The target is the Pseudomonas flagellar protein FlhE.

Target sequence: MLSASRIALVLLAGLDVAMAGSYQSSAALPVIHSKGYLHTIELPVSRHVPPAAMIKNTSWSWNVAGWPQGLEVYLCQGASLCLDITRQRTGSTTFFDNRFADRKFHYAIRVGAAGRVPVAGQQGRVTINW

Starting nanobody, numbered sequentially along the chain: EVQLVESGGGLVQPGGSLTLSCAASGFIYNAAIMAWYRQAPGKKRELVAGIRDEGSTKYMDSVKGRFTISRDNAKNSVYLQMNSLRAEDTAVYYCATGFGNLEDDPDKGGRWLWGQGTLVTVSS

A model of the two together, with the target as the first chain:
Amino acid sequence: MLSASRIALVLLAGLDVAMAGSYQSSAALPVIHSKGYLHTIELPVSRHVPPAAMIKNTSWSWNVAGWPQGLEVYLCQGASLCLDITRQRTGSTTFFDNRFADRKFHYAIRVGAAGRVPVAGQQGRVTINW
Amino acid sequence: EVQLVESGGGLVQPGGSLTLSCAASGFIYNAAIMAWYRQAPGKKRELVAGIRDEGSTKYMDSVKGRFTISRDNAKNSVYLQMNSLRAEDTAVYYCATGFGNLEDDPDKGGRWLWGQGTLVTVSS
């Protein structure tokens, strides 16, 4: 009969290796012509994310032309889980940790009432590690 | 997981009043909008009233002056005071929340969290 300790070790090592990974997704950010409206930009999920993989870290990079006043930028997963990333064009977070890695992210972007339009969006990117 | 729980529906006579309540049983991002939608048999779900994070509101035309939406961010709750009820207000009323715009079609994309609904019947 197989050793229980060797079987358990192999299974744990295989599961850990099979579950570790990363994907990157990006999309163009729109030109914002009016204040107050929240623009949503979908970020496709990689087909290679293992089922039930859990997020261990999330990082982002986003850009718009210039340094516009009143721009608000959020990175979101699902209906209501959003992180305010307005102050940092690049960064990383544990905010989404232990969420499923195979669920879509999106950018949400708007110019607040005290801001100025237009804002020329460039690119938004997310990197998901599990 | 966040769940939305509606209460306050029931049978009421025309001209009567009801207060609908909806509480979230988990974390809601404070910038989320909160809204009431309704769906009558054979009709599309339609926005009744919504309230944004800064407190501004939107009402469908037929309920303006009769319905009042309010929110309590500390309790993650939204309320709909319905006065001067009419037969055409009969519908299942749904609480909804999400990080989006009240102007958007709620049936496009998966950005809305919905309650199970509460039935309001306005009948003699």
């Amino acid at each position: 009969m197989l050793s229980a300790s060797r079987i358990a070790l192999v299974l744990l090592a295989g599961l850990d290796v099979a579950m570790a990974g990363s994907y990157q997704s990006s999309a163009a950010l729109p030109v914002i012509h009016s204040k107050g409206y929240l623009h949503t930009i979908e970020l496709p999920v990689s087909r290679h994310v293992p089922p039930a993989a859990m997020i261990k870290n999330t990082s982002w990079s986003w850009n718009v032309a210039g340094w516009p006043q009143g721009l608000e930028v959020y990175l979101c997963q699902g209906a209501s889980l959003c992180l305010d990333i307005t102050r940092q064009r690049t960064g990383s977070t544990t905010f989404f940790d232990n969420r499923f890695a195979d669920r879509k992210f999106h950018y949400a972007i708007r110019v607040g009432a005290a801001g100025r339009v237009p804002v020329a969006g460039q690119q938004g990117r997310v990197t998901i590690n599990w | 997981e966040v769940q939305l729980v509606e209460s306050g529906g029931g049978l009421v006579q025309p001209g009567g009043s009801l207060t609908l309540s909806c509480a979230a049983s988990g974390f809601i991002y404070n910038a989320a909008i909160m809204a009431w939608y309704r769906q009558a048999p054979g009709k599309k779900r339609e926005l009744v009233a919504g309230i944004r994070d800064e407190g501004s509101t939107k009402y469908m035309d037929s309920v303006k002056g009769r319905f009042t939406i309010s929110r309590d961010n500390a309790k993650n709750s939204v309320y709909l005071q319905m006065n001067s009820l009419r037969a055409e207000d009969t519908a299942v009323y749904y609480c909804a929340t999400g990080f989006g715009n009240l102007e958007d079609d709620p049936d496009k994309g998966g950005r809305w969290l919905w309650g199970q609904g509460t039935l309001v019947t306005v009948s003699s």

All structures and effects described here are model predictions, untested by experiment.

## Design 1: positions 101 and 113

Tyrosine in place of Asn101 and aspartate in place of Leu113, both in the binder's CDR3, give a poorer predicted binder. Asn101 lies against the target's Tyr37 and Leu38 and hydrogen-bonds to the Leu38 backbone, while Leu113 only grazes target Ala79. The variant cannot be placed reliably, and neither mutation can be blamed alone. The starting sequence remains the working design, the best so far and the basis for the next mutation.

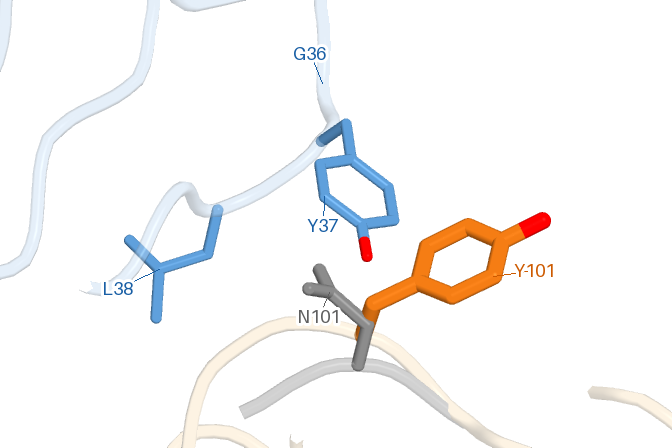
Tyrosine (orange) in place of Asn101 (gray), overlaid on the earlier pose, with target Gly36, Tyr37 and Leu38 (blue). Throughout, dashed lines are the polar contacts of just the one model drawn; a bond that most other predictions lack is treated as absent in the text.

## Design 2: positions 101 and 111

Aspartate in place of Asn101, with tyrosine in place of Arg111 in CDR3, is expected to hurt. Arg111 rests on target Thr40 and His106 and forms a salt bridge with target Glu42. The variant's contacts are uncertain, but tyrosine lacks arginine's charge and aspartate lacks asparagine's hydrogen-bond donor, so either could contribute. Neither is kept.

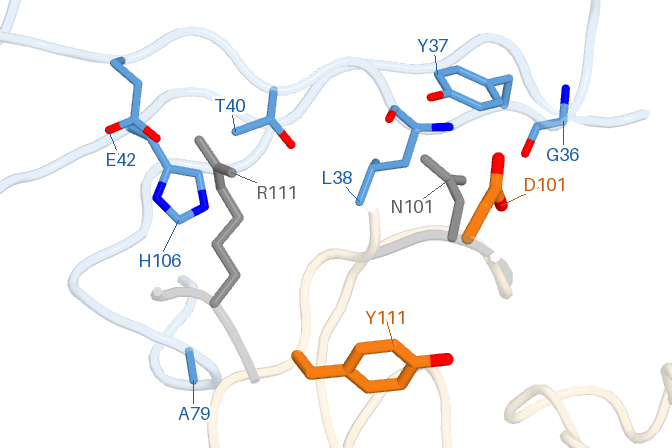
Aspartate in place of Asn101 and tyrosine in place of Arg111, overlaid on the earlier pose near target Tyr37, Leu38, Glu42 and His106.

## Design 3: position 32

Phenylalanine in place of Ala32, in CDR1, is a predicted gain. Alanine makes no consistent contact, whereas the ring reaches target Leu38 and Arg110. It probably fills unused space, since both leucine and the long arginine side chain offer surfaces for a ring to lie against. This becomes the working design.

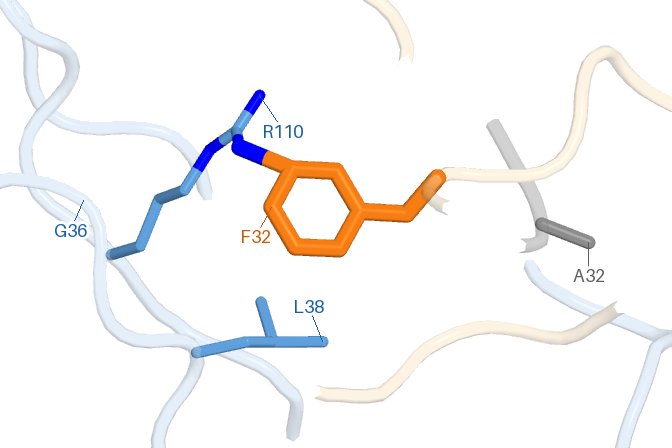
Phenylalanine in place of Ala32, with target Gly36, Leu38 and Arg110.

## Design 4: positions 27 and 53

Isoleucine in place of Phe27 in CDR1 and arginine in place of Asp53 in CDR2 leave predicted binding about the same. Neither residue at 27 engages the target steadily. Asp53 forms a salt bridge with target Arg110; arginine instead pairs with target Glu72 and hydrogen-bonds to target Tyr74, but sits near the positive charge of Arg110. These effects may cancel. The working design is unchanged.

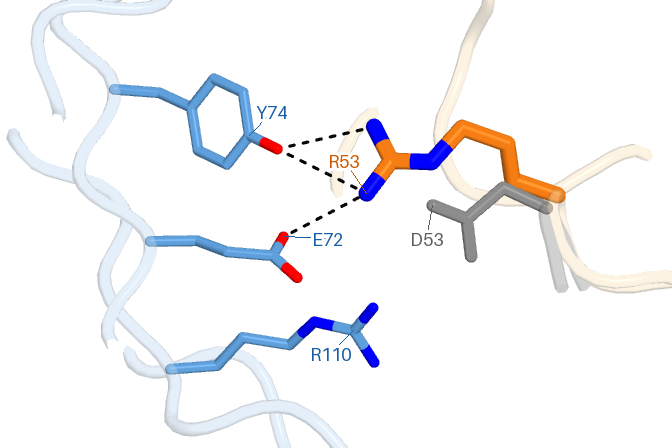
Arginine in place of Asp53, with target Glu72, Tyr74 and Arg110.

## Design 5: position 104

Methionine in place of Asp104, in CDR3, is predicted to weaken binding. Aspartate hydrogen-bonds to target Tyr37, and methionine is a poor substitute as an acceptor. That may explain the loss, although the variant has no dependable placement to inspect. Asp104 stays.

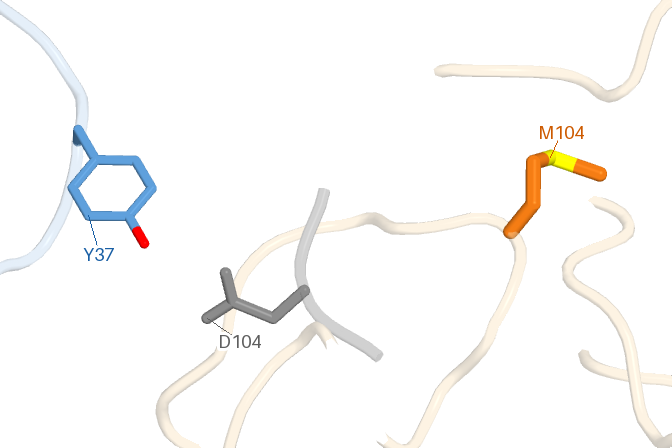
Methionine in place of Asp104, overlaid on the earlier pose beside target Tyr37.

## Design 6: positions 99 and 111

Leucine in place of Phe99 and glutamine in place of Arg111, both in CDR3, make a far better predicted binder. Leucine keeps phenylalanine's contacts with target Tyr74 and Cys82. Glutamine gives up arginine's packing against target Thr40 and His106, and trades the salt bridge with Glu42 for a hydrogen bond.

The binder also shifts. Its Tyr29 settles against target Tyr74 and Cys82 and bonds to the Cys82 backbone, while Phe32 leaves target Leu38 and Arg110, and Asp104 loses its bond to target Tyr37. The smaller side chains may allow a better overall fit, but their contributions cannot be separated. Both enter the working design.

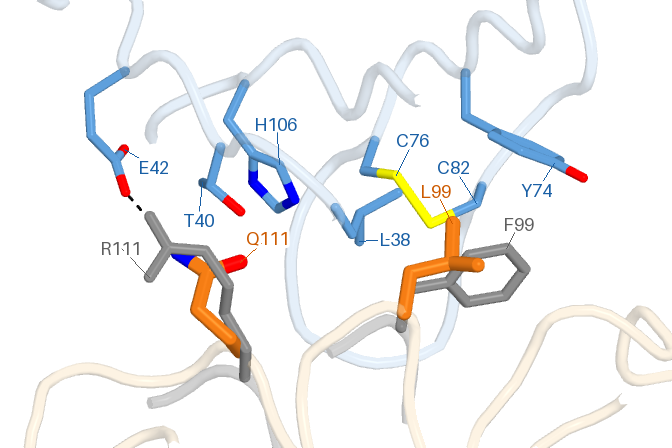
Leucine in place of Phe99 and glutamine in place of Arg111, with target Thr40, Glu42, Tyr74, Cys82 and His106.

## Design 7: position 101

Tyrosine in place of Asn101, now on its own, is a large predicted loss. Asparagine still fits against the target loop at Tyr37 and Leu38 and bonds to its backbone, whereas the variant finds no convincing position. A bulky ring probably cannot reproduce the short amide's hydrogen-bond geometry. Asn101 is retained.

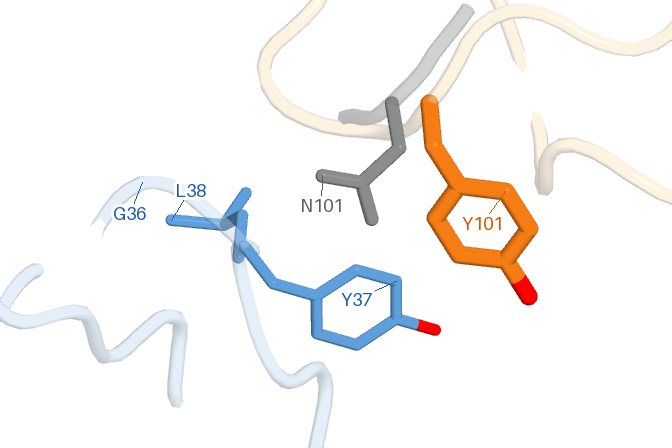
Tyrosine in place of Asn101, overlaid on the earlier pose near target Gly36, Tyr37 and Leu38.

## Design 8: position 29

Isoleucine in place of Tyr29, in CDR1, is expected to hurt badly. Tyrosine touches target Tyr74, Cys82, Leu83 and Asp84 and hydrogen-bonds to the backbone of Cys82 and Asp84. Isoleucine's branched hydrocarbon cannot make such bonds, which may be why the variant has no reliable binding arrangement. The mutation is set aside.

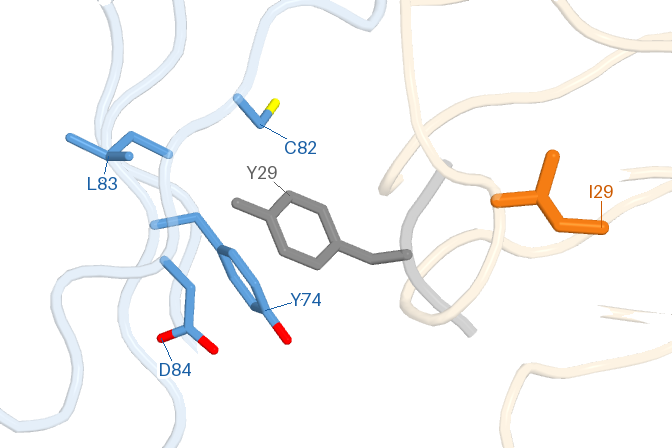
Isoleucine in place of Tyr29, with target Tyr74, Cys82, Leu83 and Asp84.

## Design 9: position 100

Proline in place of Gly100, in CDR3, gives a far poorer predicted binder. Proline meets target Leu38 more fully than glycine does, but the binder moves. Despite new contacts elsewhere, Leu99 loses target Tyr74 and Asn101 no longer rests on Leu38. Proline's restricted backbone may prevent a loop shape that glycine allows. Gly100 stays.

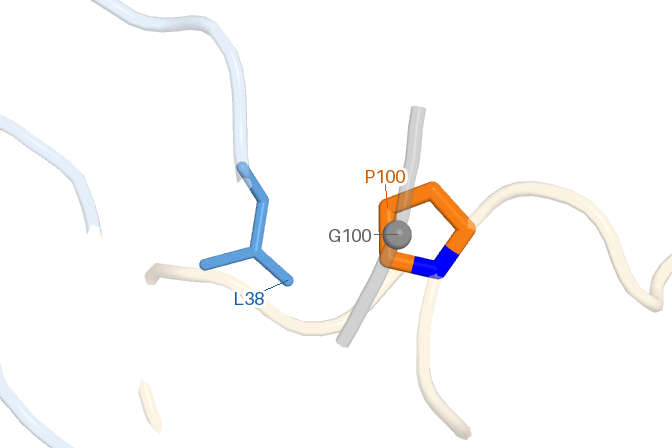
Proline in place of Gly100, beside target Leu38.

## Design 10: position 29

Phenylalanine in place of Tyr29 is predicted to be harmful. The ring still meets target Tyr74, but loses the stretch from Cys82 to Asp84, including the hydrogen bonds to its backbone. Renewed contact between binder Asp104 and target Tyr37 does not make up for this. Only the hydroxyl is removed, which suggests that it anchors the side chain. The working design keeps tyrosine.

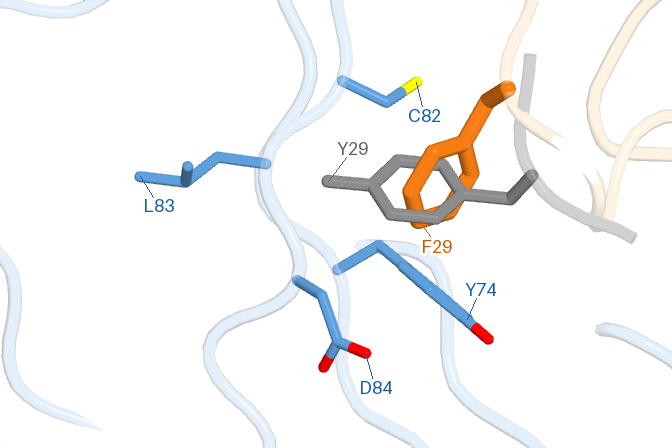
Phenylalanine in place of Tyr29, with target Tyr74, Cys82, Leu83 and Asp84.

## Design 11: positions 29 and 101

Leucine in place of Tyr29, with valine in place of Asn101, is predicted to weaken binding greatly. Both original side chains hydrogen-bond to the target's backbone, and neither replacement can. That is a plausible cause, though the new contacts are unresolved and each mutation's share is unknown. Neither is carried forward.

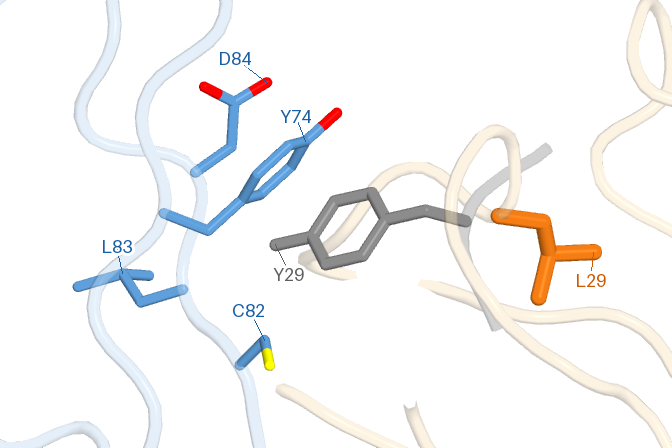
Leucine in place of Tyr29, with target Tyr74, Cys82, Leu83 and Asp84.

## Design 12: position 29

Serine in place of Tyr29 is predicted to strengthen binding. The binder repositions, giving up tyrosine's contacts with target Tyr74, Leu83 and Asp84. Serine lies against target Leu81, its hydroxyl bonds to the backbone of Ser80 and Cys82, and its own backbone pairs with that of Ser80.

Binder Phe27, Ile28 and Phe32 now reach target Leu81, Ser80 and Leu38 respectively, while Leu99 leaves target Tyr74 and Cys82. A hydroxyl on a shorter side chain seems to draw CDR1 closer while preserving hydrogen bonding. This becomes the working design.

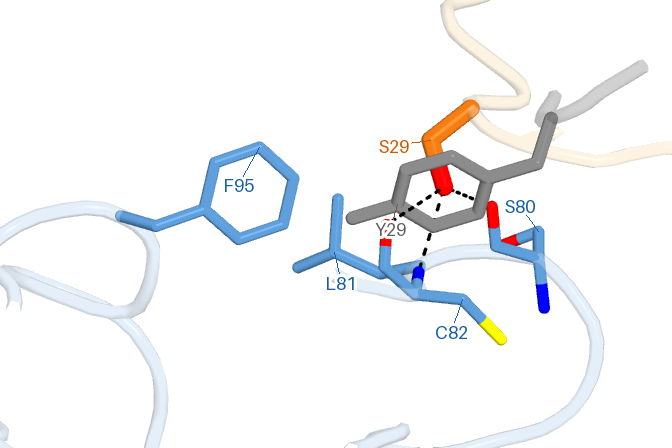
Serine in place of Tyr29, with the earlier binder overlaid on the new pose near target Ser80, Leu81, Cys82 and Phe95.

## Design 13: position 32

Leucine in place of Phe32 is a large predicted loss. In the working design, the ring sits among target Leu38, Tyr74, Cys82 and Arg110; with leucine, the binder's placement becomes uncertain. Hydrophobicity alone appears insufficient, perhaps because the site needs a broad, flat ring. Phe32 stays.

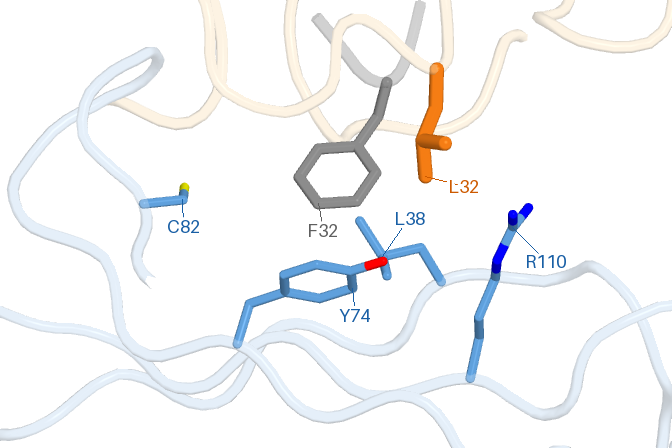
Leucine in place of Phe32, with target Leu38, Tyr74, Cys82 and Arg110.

## Design 14: position 27

Valine in place of Phe27 is predicted to be harmless, with no clear gain. Phenylalanine leans on target Leu81, whereas valine only brushes Ser80 and Leu81, and binder Leu99 picks up target Ala79. The ring's contact seems either minor or readily offset. The working design keeps Phe27.

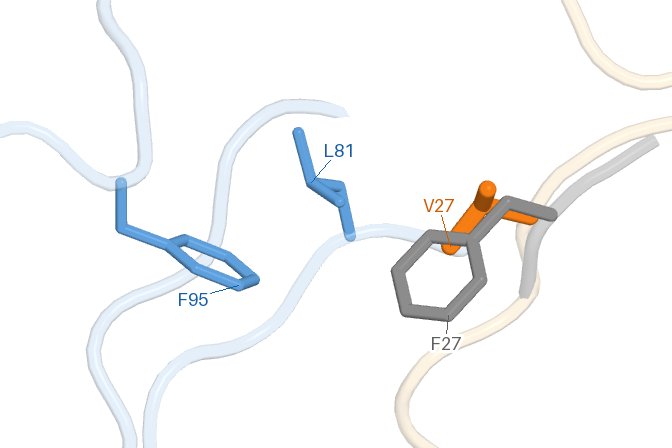
Valine in place of Phe27, with target Leu81 and Phe95.

## Design 15: positions 29 and 104

Glycine in place of both Ser29 and Asp104 gives a poorer predicted binder. Position 29 loses its hydrogen bonds to target Ser80 and Cys82, keeping just a faint touch on Cys82, and position 104 lets go of target Tyr37. Either loss, or greater loop flexibility, could be responsible. Both mutations are dropped.

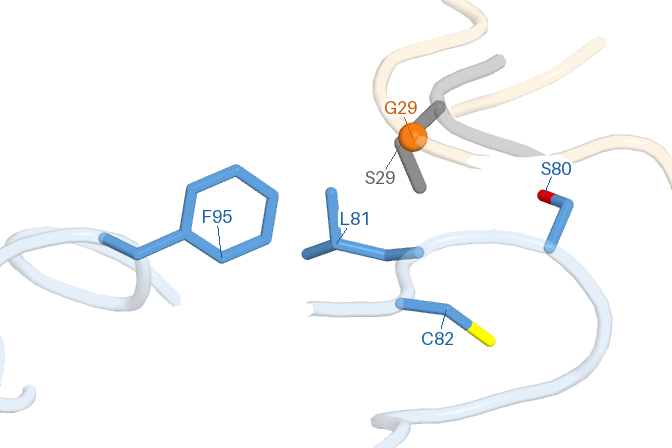
Glycine in place of Ser29, with target Ser80, Leu81, Cys82 and Phe95.

## Design 16: position 32

Methionine in place of Phe32 is expected to hurt severely. It holds none of the ring's contacts with target Leu38, Tyr74, Cys82 and Arg110, and binder Asp53 loses its salt bridge to Arg110. Binder Leu99 trades target Cys76 for Tyr74 and Cys82 without rescuing the design. As with leucine, a nonaromatic chain seems unable to fill the ring's site. Phe32 is retained.

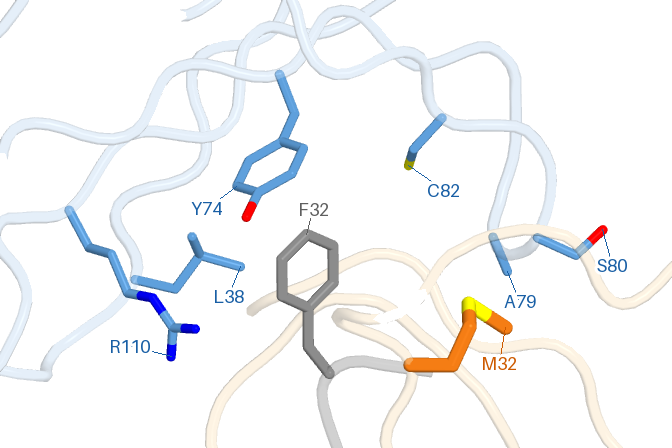
Methionine in place of Phe32, with target Leu38, Tyr74, Cys82 and Arg110.

## Design 17: position 112

Tyrosine in place of Trp112, in CDR3, is predicted to be neutral. Either ring only skims target Ala79, which suggests a peripheral position. Binder Leu99 and Leu113 gain contact with target Cys82 and Ala79 respectively, to no evident benefit. The working design is unchanged.

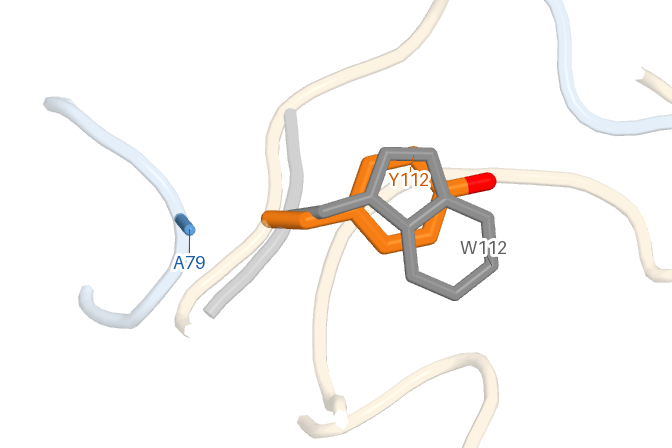
Tyrosine in place of Trp112, beside target Ala79.

## What the predictions favor

Design 12 is the best of the series, a far better predicted binder than the start, with a confidently modelled interface. It carries serine in place of Tyr29, phenylalanine in place of Ala32, leucine in place of Phe99 and glutamine in place of Arg111.

Final sequence: EVQLVESGGGLVQPGGSLTLSCAASGFISNAFIMAWYRQAPGKKRELVAGIRDEGSTKYMDSVKGRFTISRDNAKNSVYLQMNSLRAEDTAVYYCATGLGNLEDDPDKGGQWLWGQGTLVTVSS

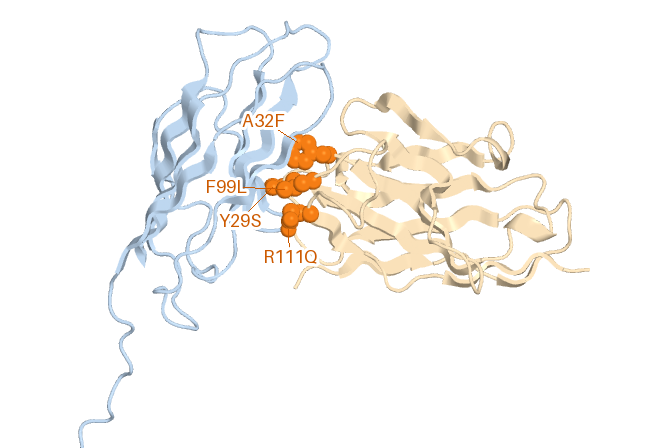
The final complex, with the target pale blue, the binder pale orange and side chains that differ from the start as orange spheres.

In CDR1, the predictions favor a hydroxyl at position 29 that can bond to the target's backbone around Cys82, with serine preferred to tyrosine. At 32 they favor phenylalanine, seated among target Leu38, Tyr74, Cys82 and Arg110.

In CDR3, they favor flexible Gly100, the short amide of Asn101 against the target's Leu38 backbone, and the carboxylate of Asp104 beside target Tyr37. Leu99 and Gln111 are supported as a pair: in the final complex, the leucine meets target Thr40 and Cys76, and the glutamine touches target Ala79 and hydrogen-bonds to His106. Binder positions 27, 53 and 112 appear tolerant of the replacements tried.

The predictions argue against nonpolar side chains at 29, aliphatic substitutes for the ring at 32, proline at 100, a bulky ring at 101 and loss of hydrogen bonding at 104.